# Redesigning an antibody Fv against a Helicobacter GP-PDE domain protein

The target is a GP-PDE domain-containing protein from Helicobacter, possibly a single domain of it. Its site combines hydrophobic helical surfaces with exposed lysines and an aspartate.

Target sequence: MLILGHPLIPSPRFIFIKNTDDIHSSTNNDIVYFEAHPKNLELAKYCFENSVNFSVVFLLHKTETDIFFLFNAFKPHYYIFKDIKQAITAQSHATNYLLDSKILFSMDLNDTELWEICAKNQIDGVISKDLILLK

Starting Fv: VH: EVQLQQSGAELVKPGASVKLSCTASGFTITDSYMHWVKQRPEQGLEWIGRIDPEDGNTKYDPKFQGKATITADTSSNSAYLQLSSLTSEDTAVYYCSRSNRLWVLDYWGQGTLVTVSA VL: DIQMTQSPSSLSASLGGKVTITCKASQDIYGNLAWYQHKPGKGPRLLIHYASKLQPGIPSRFSGSGSGRDYSFSISNLEPEDIATYYCLQDYLAYTFGGGTKLEIK

The two are predicted to dock like this:
């Protein structure tokens, strides 16, 4: 299971963006990210077409499976979920469809109960909530 | 400059196992996924599976579950395909490939012929 | 399970001519389709990704197009080195190759 944002483990820098003007190509270690919302499909397409490493974040709202698969057209590096039940459902899709993108659950890394739930459900990884500024 | 060098041809008996290697140069395998693809004589290409060398995670096409085992060794910059319980159906050329950040299989090895014969 | 139907399985064409190969997916793959050239004794060579994006170093006489379920690949100004088998690959959900098209020069 991947662990991103642990103080003792190096992780890539996550940069929130709202549009293409926010994209900066200064390092290959950066991952840009934005909300997994239909308004951002063109931004995802731009990132994909220009080889920009990006991730999408599903906020604590009712998330439709169709939106997950729409973003898969542009092959995000990570799908990041704020809700554990949505992360488990997405992991089931990634397993069933053999997806290359990784499913991450954004959580307090000190929460041992959520950690056990993620491990039991074979979630690809966890990411510190402090790396992902979208609430 | 990106190159994938595969191990040499194998002649093996039914019921045996074989382990094929794929050594990368011009890139570090932990920056990509490493894939294996099968081609039987007079047949098309079939994706076997892939490994993420960073965390060791593997995924296999259901047809190869239990037949194929993919591993990686970051210290030698190499990926491996092990085929178990060989039958005549396993006689094929096996290719390794990498996927880039667009998840595209952009570079391929030269192929390794495996012949299963009594 | 995405199935790829590639047509034709073989074709014959003259030097300097043009050929077109098609692939049809069993569902929308949103442009996630690659084209490969494969010659005996060598690994496949990526020509085109994302339906129409030509790989660096690939001659512009190779082209691809399509969307949804329907994709096509063309070679213009055929040269002797174009004798090969050509494959499409969908990379939207897992990886599925088309059946291949064997190109011969007559």
């Amino acid at each position: 299971m991947l662990i991103l944002g642990h103080p003792l483990i190096p992780s890539p820098r996550f940069i929130f963006i709202k549009n293409t003007d926010d994209i900066h190509s200064s390092t290959n270690n950066d991952i840009v990210y934005f909300e997994a919302h239909p308004k951002n499909l063109e931004l995802a397409k731009y990132c994909f077409e220009n080889s920009v490493n990006f991730s999408v974040v599903f906020l604590l709202h009712k998330t439709e499976t169709d939106i997950f698969f729409l973003f898969n057209a542009f092959k995000p590096h990570y799908y990041i979920f704020k809700d554990i039940k949505q992360a488990i459902t997405a992991q089931s899709h990634a397993t069933n469809y053999l997806l290359d993108s990784k499913i991450l659950f954004s959580m307090d890394l000190n929460d041992t109960e959520l950690w056990e739930i993620c491990a039991k459900n074979q979630i690809d990884g966890v990411i510190s909530k402090d790396l992902i500024l979208l609430k | 400059e990106v190159q994938l060098q595969q191990s040499g041809a194998e002649l093996v008996k039914p019921g045996a196992s074989v382990k094929l290697s794929c050594t990368a140069s011009g890139f570090t395998i932990t920056d990509s996924y490493m894939h294996w693809v099968k081609q039987r004589p007079e047949q098309g290409l079939e994706w076997i599976g892939r490994i993420d060398p960073e965390d060791g995670n593997t995924k296999y096409d259901p047809k190869f579950q239990g037949k194929a085992t993919i591993t990686a060794d970051t210290s030698s910059n190499s990926a491996y395909l092990q085929l178990s319980s060989l039958t005549s159906e396993d006689t094929a050329v096996y290719y390794c490939s990498r996927s880039n950040r667009l998840w595209v299989l952009d570079y391929w090895g030269q192929g390794t012929l495996v012949t299963v014969s009594a | 399970d995405i199935q790829m139907t590639q047509s034709p399985s073989s074709l014959s064409a003259s030097l300097g001519g043009k050929v077109t190969i098609t692939c049809k997916a069993s569902q929308d793959i949103y442009g996630n389709l690659a084209w490969y050239q494969h010659k005996p004794g060598k690994g496949p060579r990526l020509l085109i990704h994302y339906a129409s994006k030509l790989q660096p170093g690939i001659p512009s006489r190779f082209s691809g197009s399509g969307s949804g379920r329907d994709y096509s690949f063309s070679i213009s100004n055929l040269e002797p080195e174009d004798i090969a088998t050509y494959y499409c690959l969908q990379d939207y959900l897992a990886y599925t190759f088309g059946g291949g098209t064997k190109l011969e020069i007559k």

Numbering is sequential along each chain. Binder residues carry VH or VL, and unprefixed residues belong to the target. All structures and outcomes are computational predictions, with no experimental confirmation.

## VH N57S + VL Y95R

In the starting design, VH N57 only grazes K102, while VL Y95 lies against D100 and hydrogen-bonds to it. The pair is expected to help and is carried forward. VH S57 still just grazes K102, but VL R95 forms a salt bridge with D100, making charge pairing the likelier explanation.

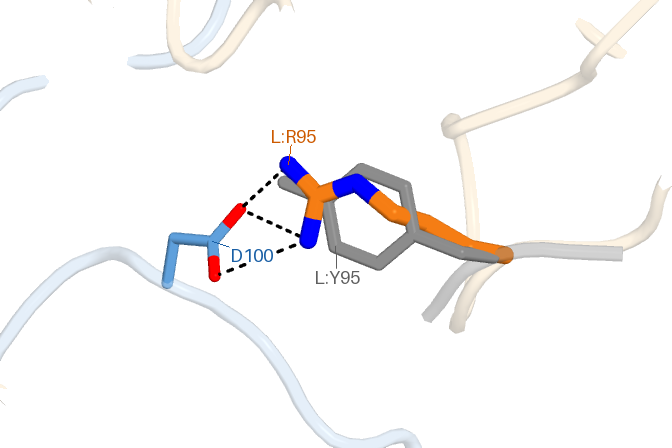
VL Y95R beside D100, with the old side chain gray, the new one orange and target residues blue. The close-ups each come from a single predicted structure, whose polar contacts are dashed; a bond that most other predictions lack is treated as absent in the text.

## VH W103T + VL N32D

VH W103 rests against K75, H77 and D100 and hydrogen-bonds to the K75 backbone, while VL N32 bonds to the A73 backbone. These changes are expected to hurt badly and are dropped. No reliable pose emerges, so contacts cannot explain the loss.

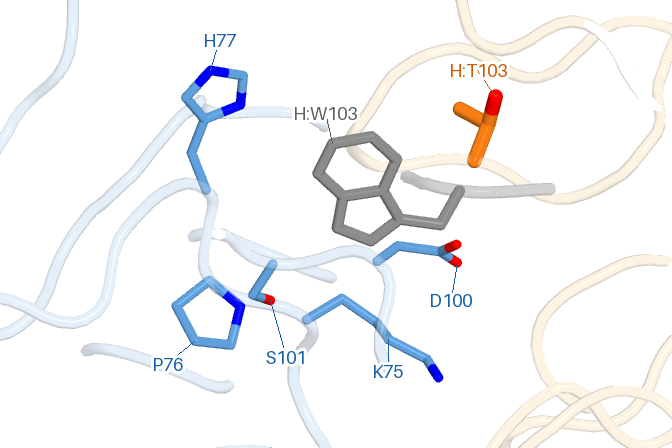
VH W103T, overlaid on the earlier pose, near K75, H77 and D100.

## VH E54R + VL N32L

VH E54 has no consistent target contact, and VL N32 has its bond to the A73 backbone. Expected to help, this candidate becomes the best design so far. VH R54 reaches L2, though it sits near the like-charged K102. VL L32 nestles against F48, A73 and K75, and hydrogen bonds appear from VH S57 to K102 and VL Y50 to E49. Leucine plausibly suits this largely nonpolar patch, but either change could be responsible.

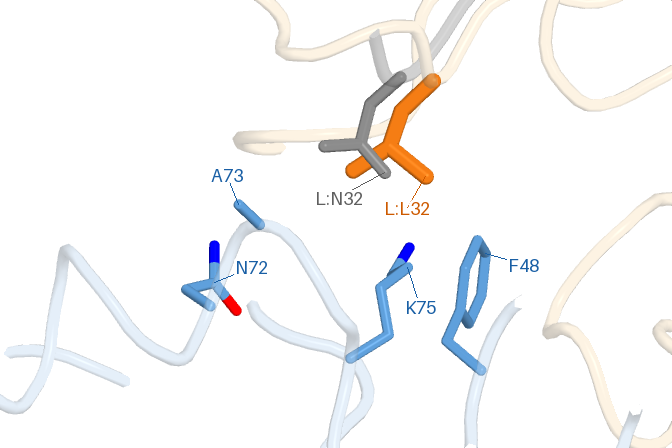
VL N32L among F48, N72, A73 and K75.

## VL L32N + VL D91N + VL A94R

VL L32 covers F48, A73 and K75, and VL D91 holds K75 by a salt bridge and a backbone hydrogen bond. VL A94 touches L98 and pairs backbone to backbone with Y97. Little difference is expected, and the candidate is set aside.

VL N32 regains the A73 bond, VL N91 keeps only the backbone bond, and VL R94 adds packing against Y97 and a bond to the N96 backbone. Gains and losses may cancel.

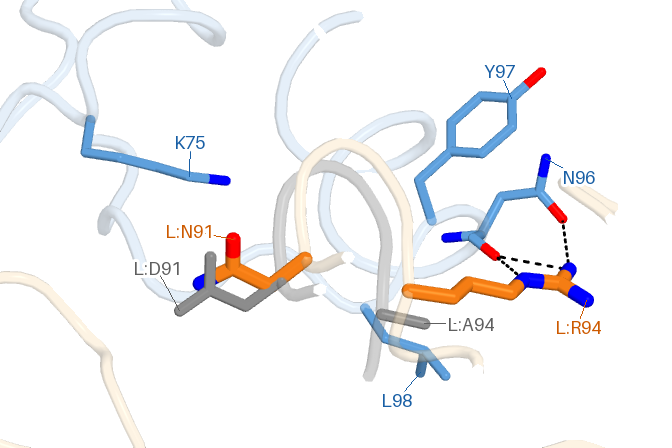
VL A94R + VL D91N with K75, N96, Y97 and L98.

## VH Y33H + VH W103Y + VL D91N

VH Y33 touches D100 and K102 and bonds to the D100 backbone. VH W103 spans K75, H77 and D100, bonding to the K75 backbone, and VL D91 makes its salt bridge with K75. Together the changes are expected to help, and all three are kept.

VH H33 only brushes the target, VH Y103 retains packing against K75 and D100, and VL N91 retains the backbone bond to K75. These sparser contacts do not readily explain the gain, although VL R95 no longer sits close to K75, which may ease repulsion.

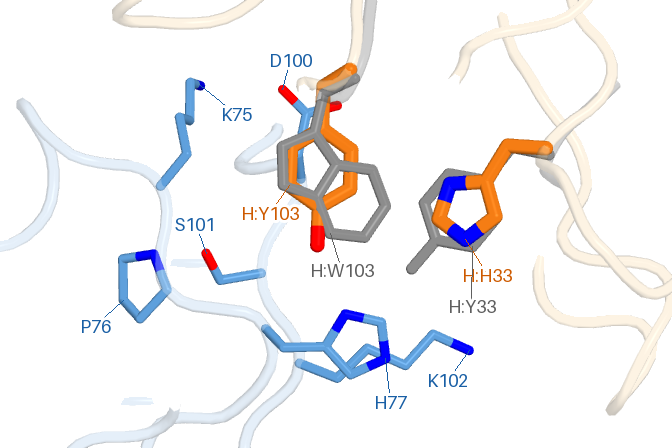
VH W103Y + VH Y33H near K75, H77, D100 and K102.

## VH R54S + VL Y30L + VL A94R

VH R54 now hydrogen-bonds to Y78, VL Y30 leans on A73, and VL A94 meets Y97 and L98. This combination is expected to hurt, so it is discarded. VL L30 still reaches A73 and VL R94 again adds contacts with N96 and Y97, but VH S54 loses touch with the target. The bonds from VH S57 to K102 and VL Y50 to E49 also disappear, and these losses may outweigh the additions.

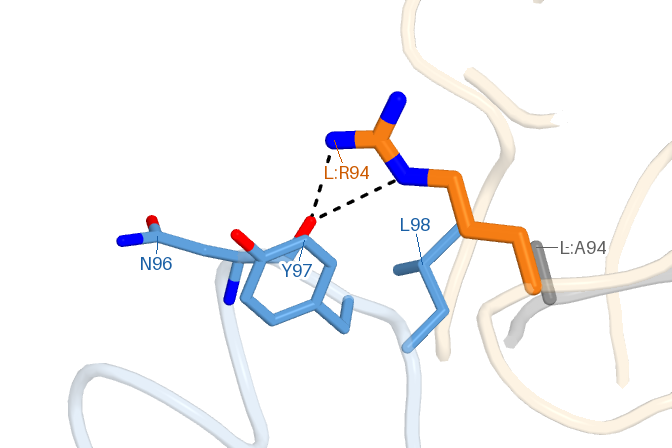
VL A94R alongside N96, Y97 and L98.

## VH S57P + VH Y103H

VH S57 hydrogen-bonds to K102, and VH Y103 lies against K75 and D100. The changes are expected to hurt and are not kept. VH H103 preserves both contacts, whereas VH P57 makes no steady one. Proline lacks serine's hydroxyl and restricts the backbone, so it may disturb CDR-H2, where VH D52 also stops packing against K102.

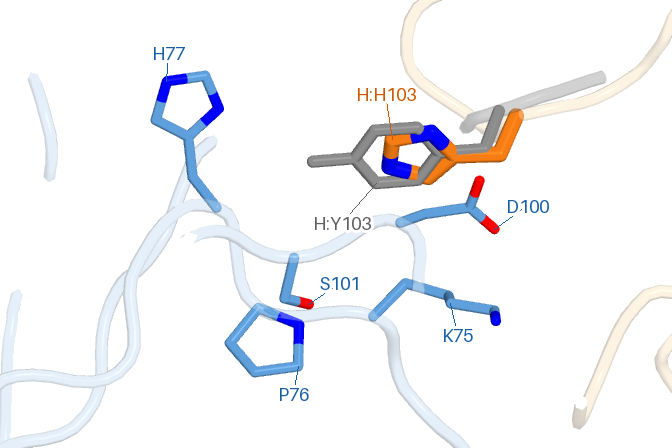
VH Y103H near K75, H77 and D100.

## VL L32F + VL R95H

VL L32 sits against F48, A73 and K75, and VL R95 pairs with D100. Replacing them is expected to hurt severely, and the best design so far stands. The candidate cannot be placed with confidence. Phenylalanine may crowd the patch, and a mostly neutral histidine would be a poor substitute in a salt bridge.

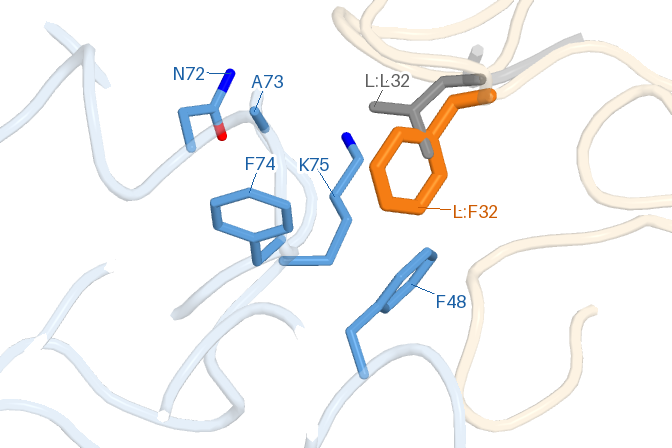
VL L32F, overlaid on the earlier pose, among F48, A73, F74 and K75.

## VH R50E + VL A94T + VL R95D

VH R50 lies near the like-charged K102, VL A94 contacts Y97 and L98, and VL R95 bridges to D100. The set is expected to hurt greatly and is rejected. There is no dependable structure to inspect, but turning two arginines into acids plausibly repels D100, which VH R50 also paired with in the starting design.

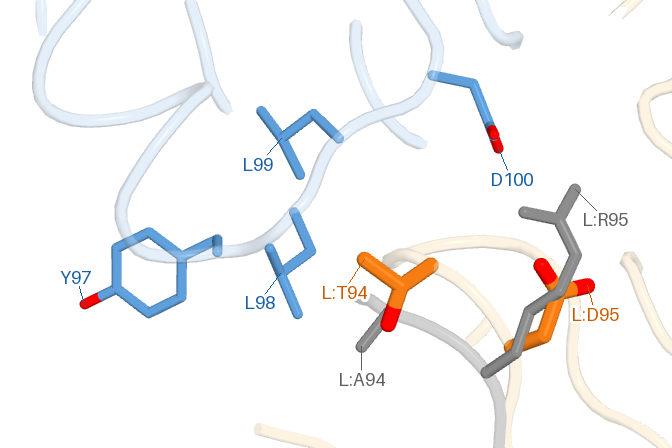
VL A94T + VL R95D, overlaid on the earlier pose, beside Y97, L98, L99 and D100.

## VH Y103F + VL L32Y

VH Y103 contacts K75 and D100, while VL L32 contacts F48, A73 and K75. These changes are expected to hurt substantially, and neither is retained. Both new rings keep those partners, and VL Y32 adds a bond to the A73 backbone. However, VL Y50 loses E49, and VL Y92 loses its bond to the F69 backbone. A bulkier residue at VL 32 may displace its neighbours, though the missing hydroxyl at VH 103 could also matter.

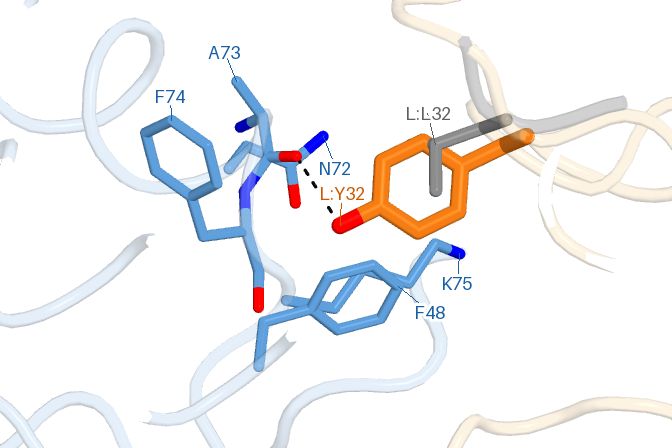
VL L32Y with F48, A73, F74 and K75.

## VH D55Q + VL R95Y

VH D55 touches L2 and forms a salt bridge with K102, as VL R95 does with D100. The candidate is expected to hurt and goes no further. Both bridges become hydrogen bonds, and VH S57 loses its bond to K102. VH Q55 gains a bond to the D124 backbone, apparently too little to replace the charge pairing.

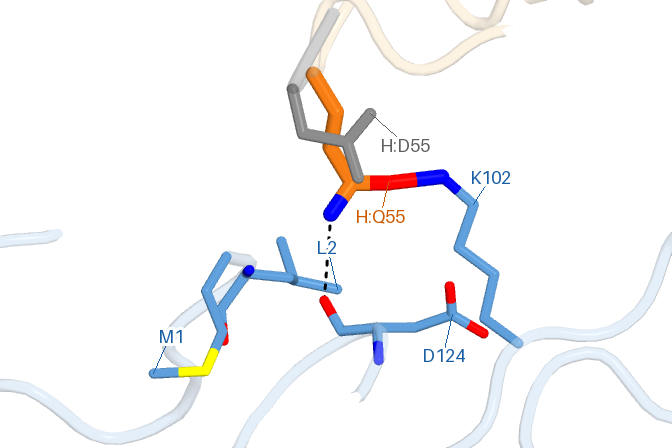
VH D55Q near M1, L2, K102 and D124.

## VH Y103E + VL Y50W

VH Y103 rests on K75 and D100, and VL Y50 lies against F48 and E49, hydrogen-bonding to the latter. Expected to hurt sharply, the pair is dropped. VH E103 gains a salt bridge with K75 but brings negative charge beside D100, and VL W50 keeps its packing without the E49 bond. Either the repulsion or the lost bond could contribute.

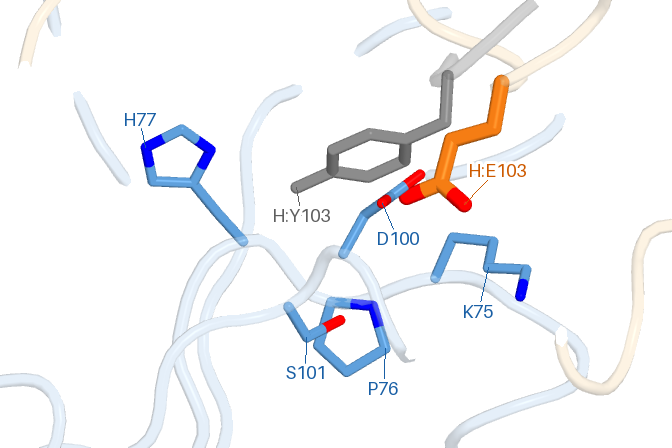
VH Y103E beside K75, H77 and D100.

## VH D52N + VL L32I

VH D52 packs against K102 and forms a salt bridge with it, while VL L32 spans F48, A73 and K75. Although chemically modest, the changes are expected to hurt a great deal and are discarded. VH N52 scarcely reaches K102, and VL I32 keeps only F48. Removing a charge and moving a side-chain branch probably loosen two parts of the interface at once.

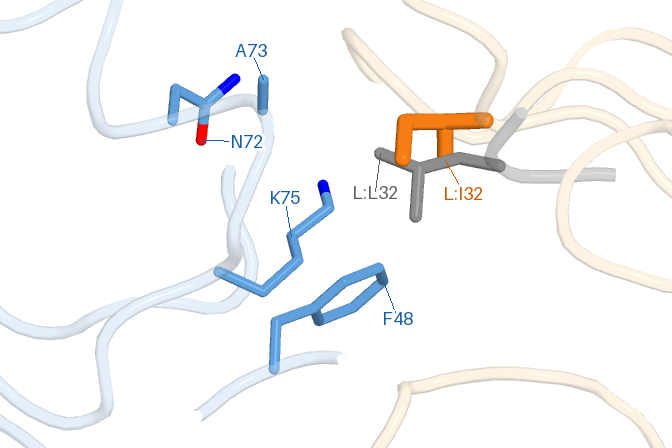
VL L32I among F48, N72, A73 and K75.

## VH S57N + VH Y103G + VL A94G

VH S57 bonds to K102, VH Y103 touches K75 and D100, and VL A94 meets Y97 and L98. The changes are expected neither to help nor to hurt appreciably, leaving the best design so far in place.

VH N57 and VH G103 make only glancing contact, while VL G94 bonds through its backbone to both Y97 and L98, and VH W47 gains contact with L98. These gains may compensate, or the replaced side chains may contribute less than their contacts suggest.

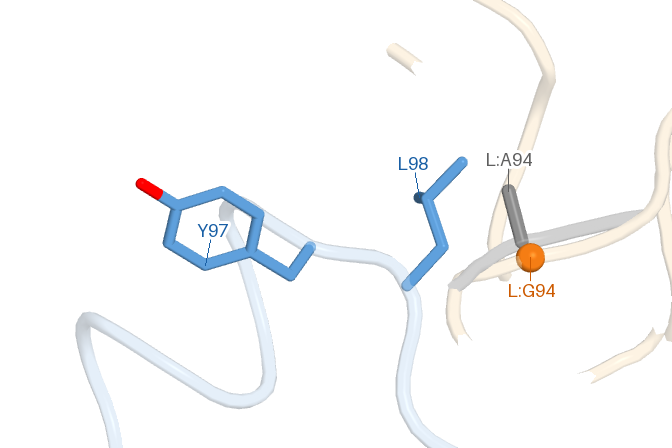
VL A94G next to Y97 and L98.

## The resulting design

The overall best carries VH Y33H + VH E54R + VH N57S + VH W103Y + VL N32L + VL D91N + VL Y95R. Together these are expected to help greatly relative to the start, and the interface is predicted with confidence.

Final Fv: VH: EVQLQQSGAELVKPGASVKLSCTASGFTITDSHMHWVKQRPEQGLEWIGRIDPRDGSTKYDPKFQGKATITADTSSNSAYLQLSSLTSEDTAVYYCSRSNRLYVLDYWGQGTLVTVSA VL: DIQMTQSPSSLSASLGGKVTITCKASQDIYGLLAWYQHKPGKGPRLLIHYASKLQPGIPSRFSGSGSGRDYSFSISNLEPEDIATYYCLQNYLARTFGGGTKLEIK

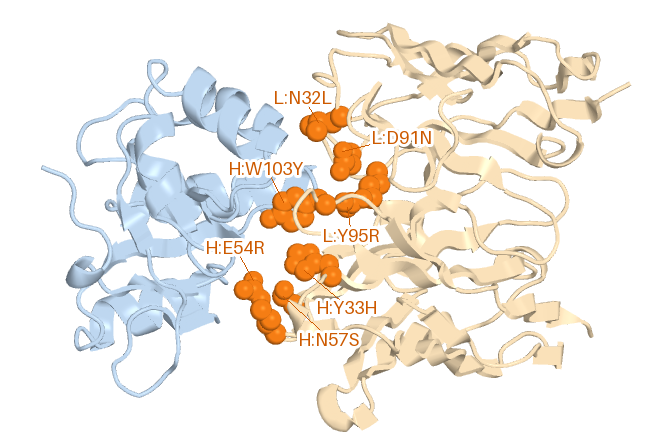
The final complex, with the target pale blue, the binder pale orange and side chains that differ from the start as orange spheres.

## What this target wants from a binder

No change is tested alone, so preferences at individual positions are inferences.

The predictions favor complementary charges at D100 and K102: arginine at VL 95 for the former, and aspartates at VH 52 and VH 55 for the latter. Every candidate that replaces one of these fares worse. On the helical surface, they favor leucine at VL 32 against F48 and A73, with tyrosine at VL 50 bonding to E49. Asparagine at VL 32 is tolerated in one combination.

Backbone hydrogen bonds also carry the modelled interface, from VL N91 and VL Y92 to K75, from VL A94 to Y97, and from VH K59 to the main chain of the target's A94 and L99. VL 91 needs no negative charge, and VL 94 appears to accept varied side chains. Tyrosine at VH 103 fits against K75 and D100, but the glycine candidate suggests a ring there is not essential.

The predictions argue against aromatic residues, isoleucine or aspartate at VL 32, proline at VH 57, and acidic side chains facing D100.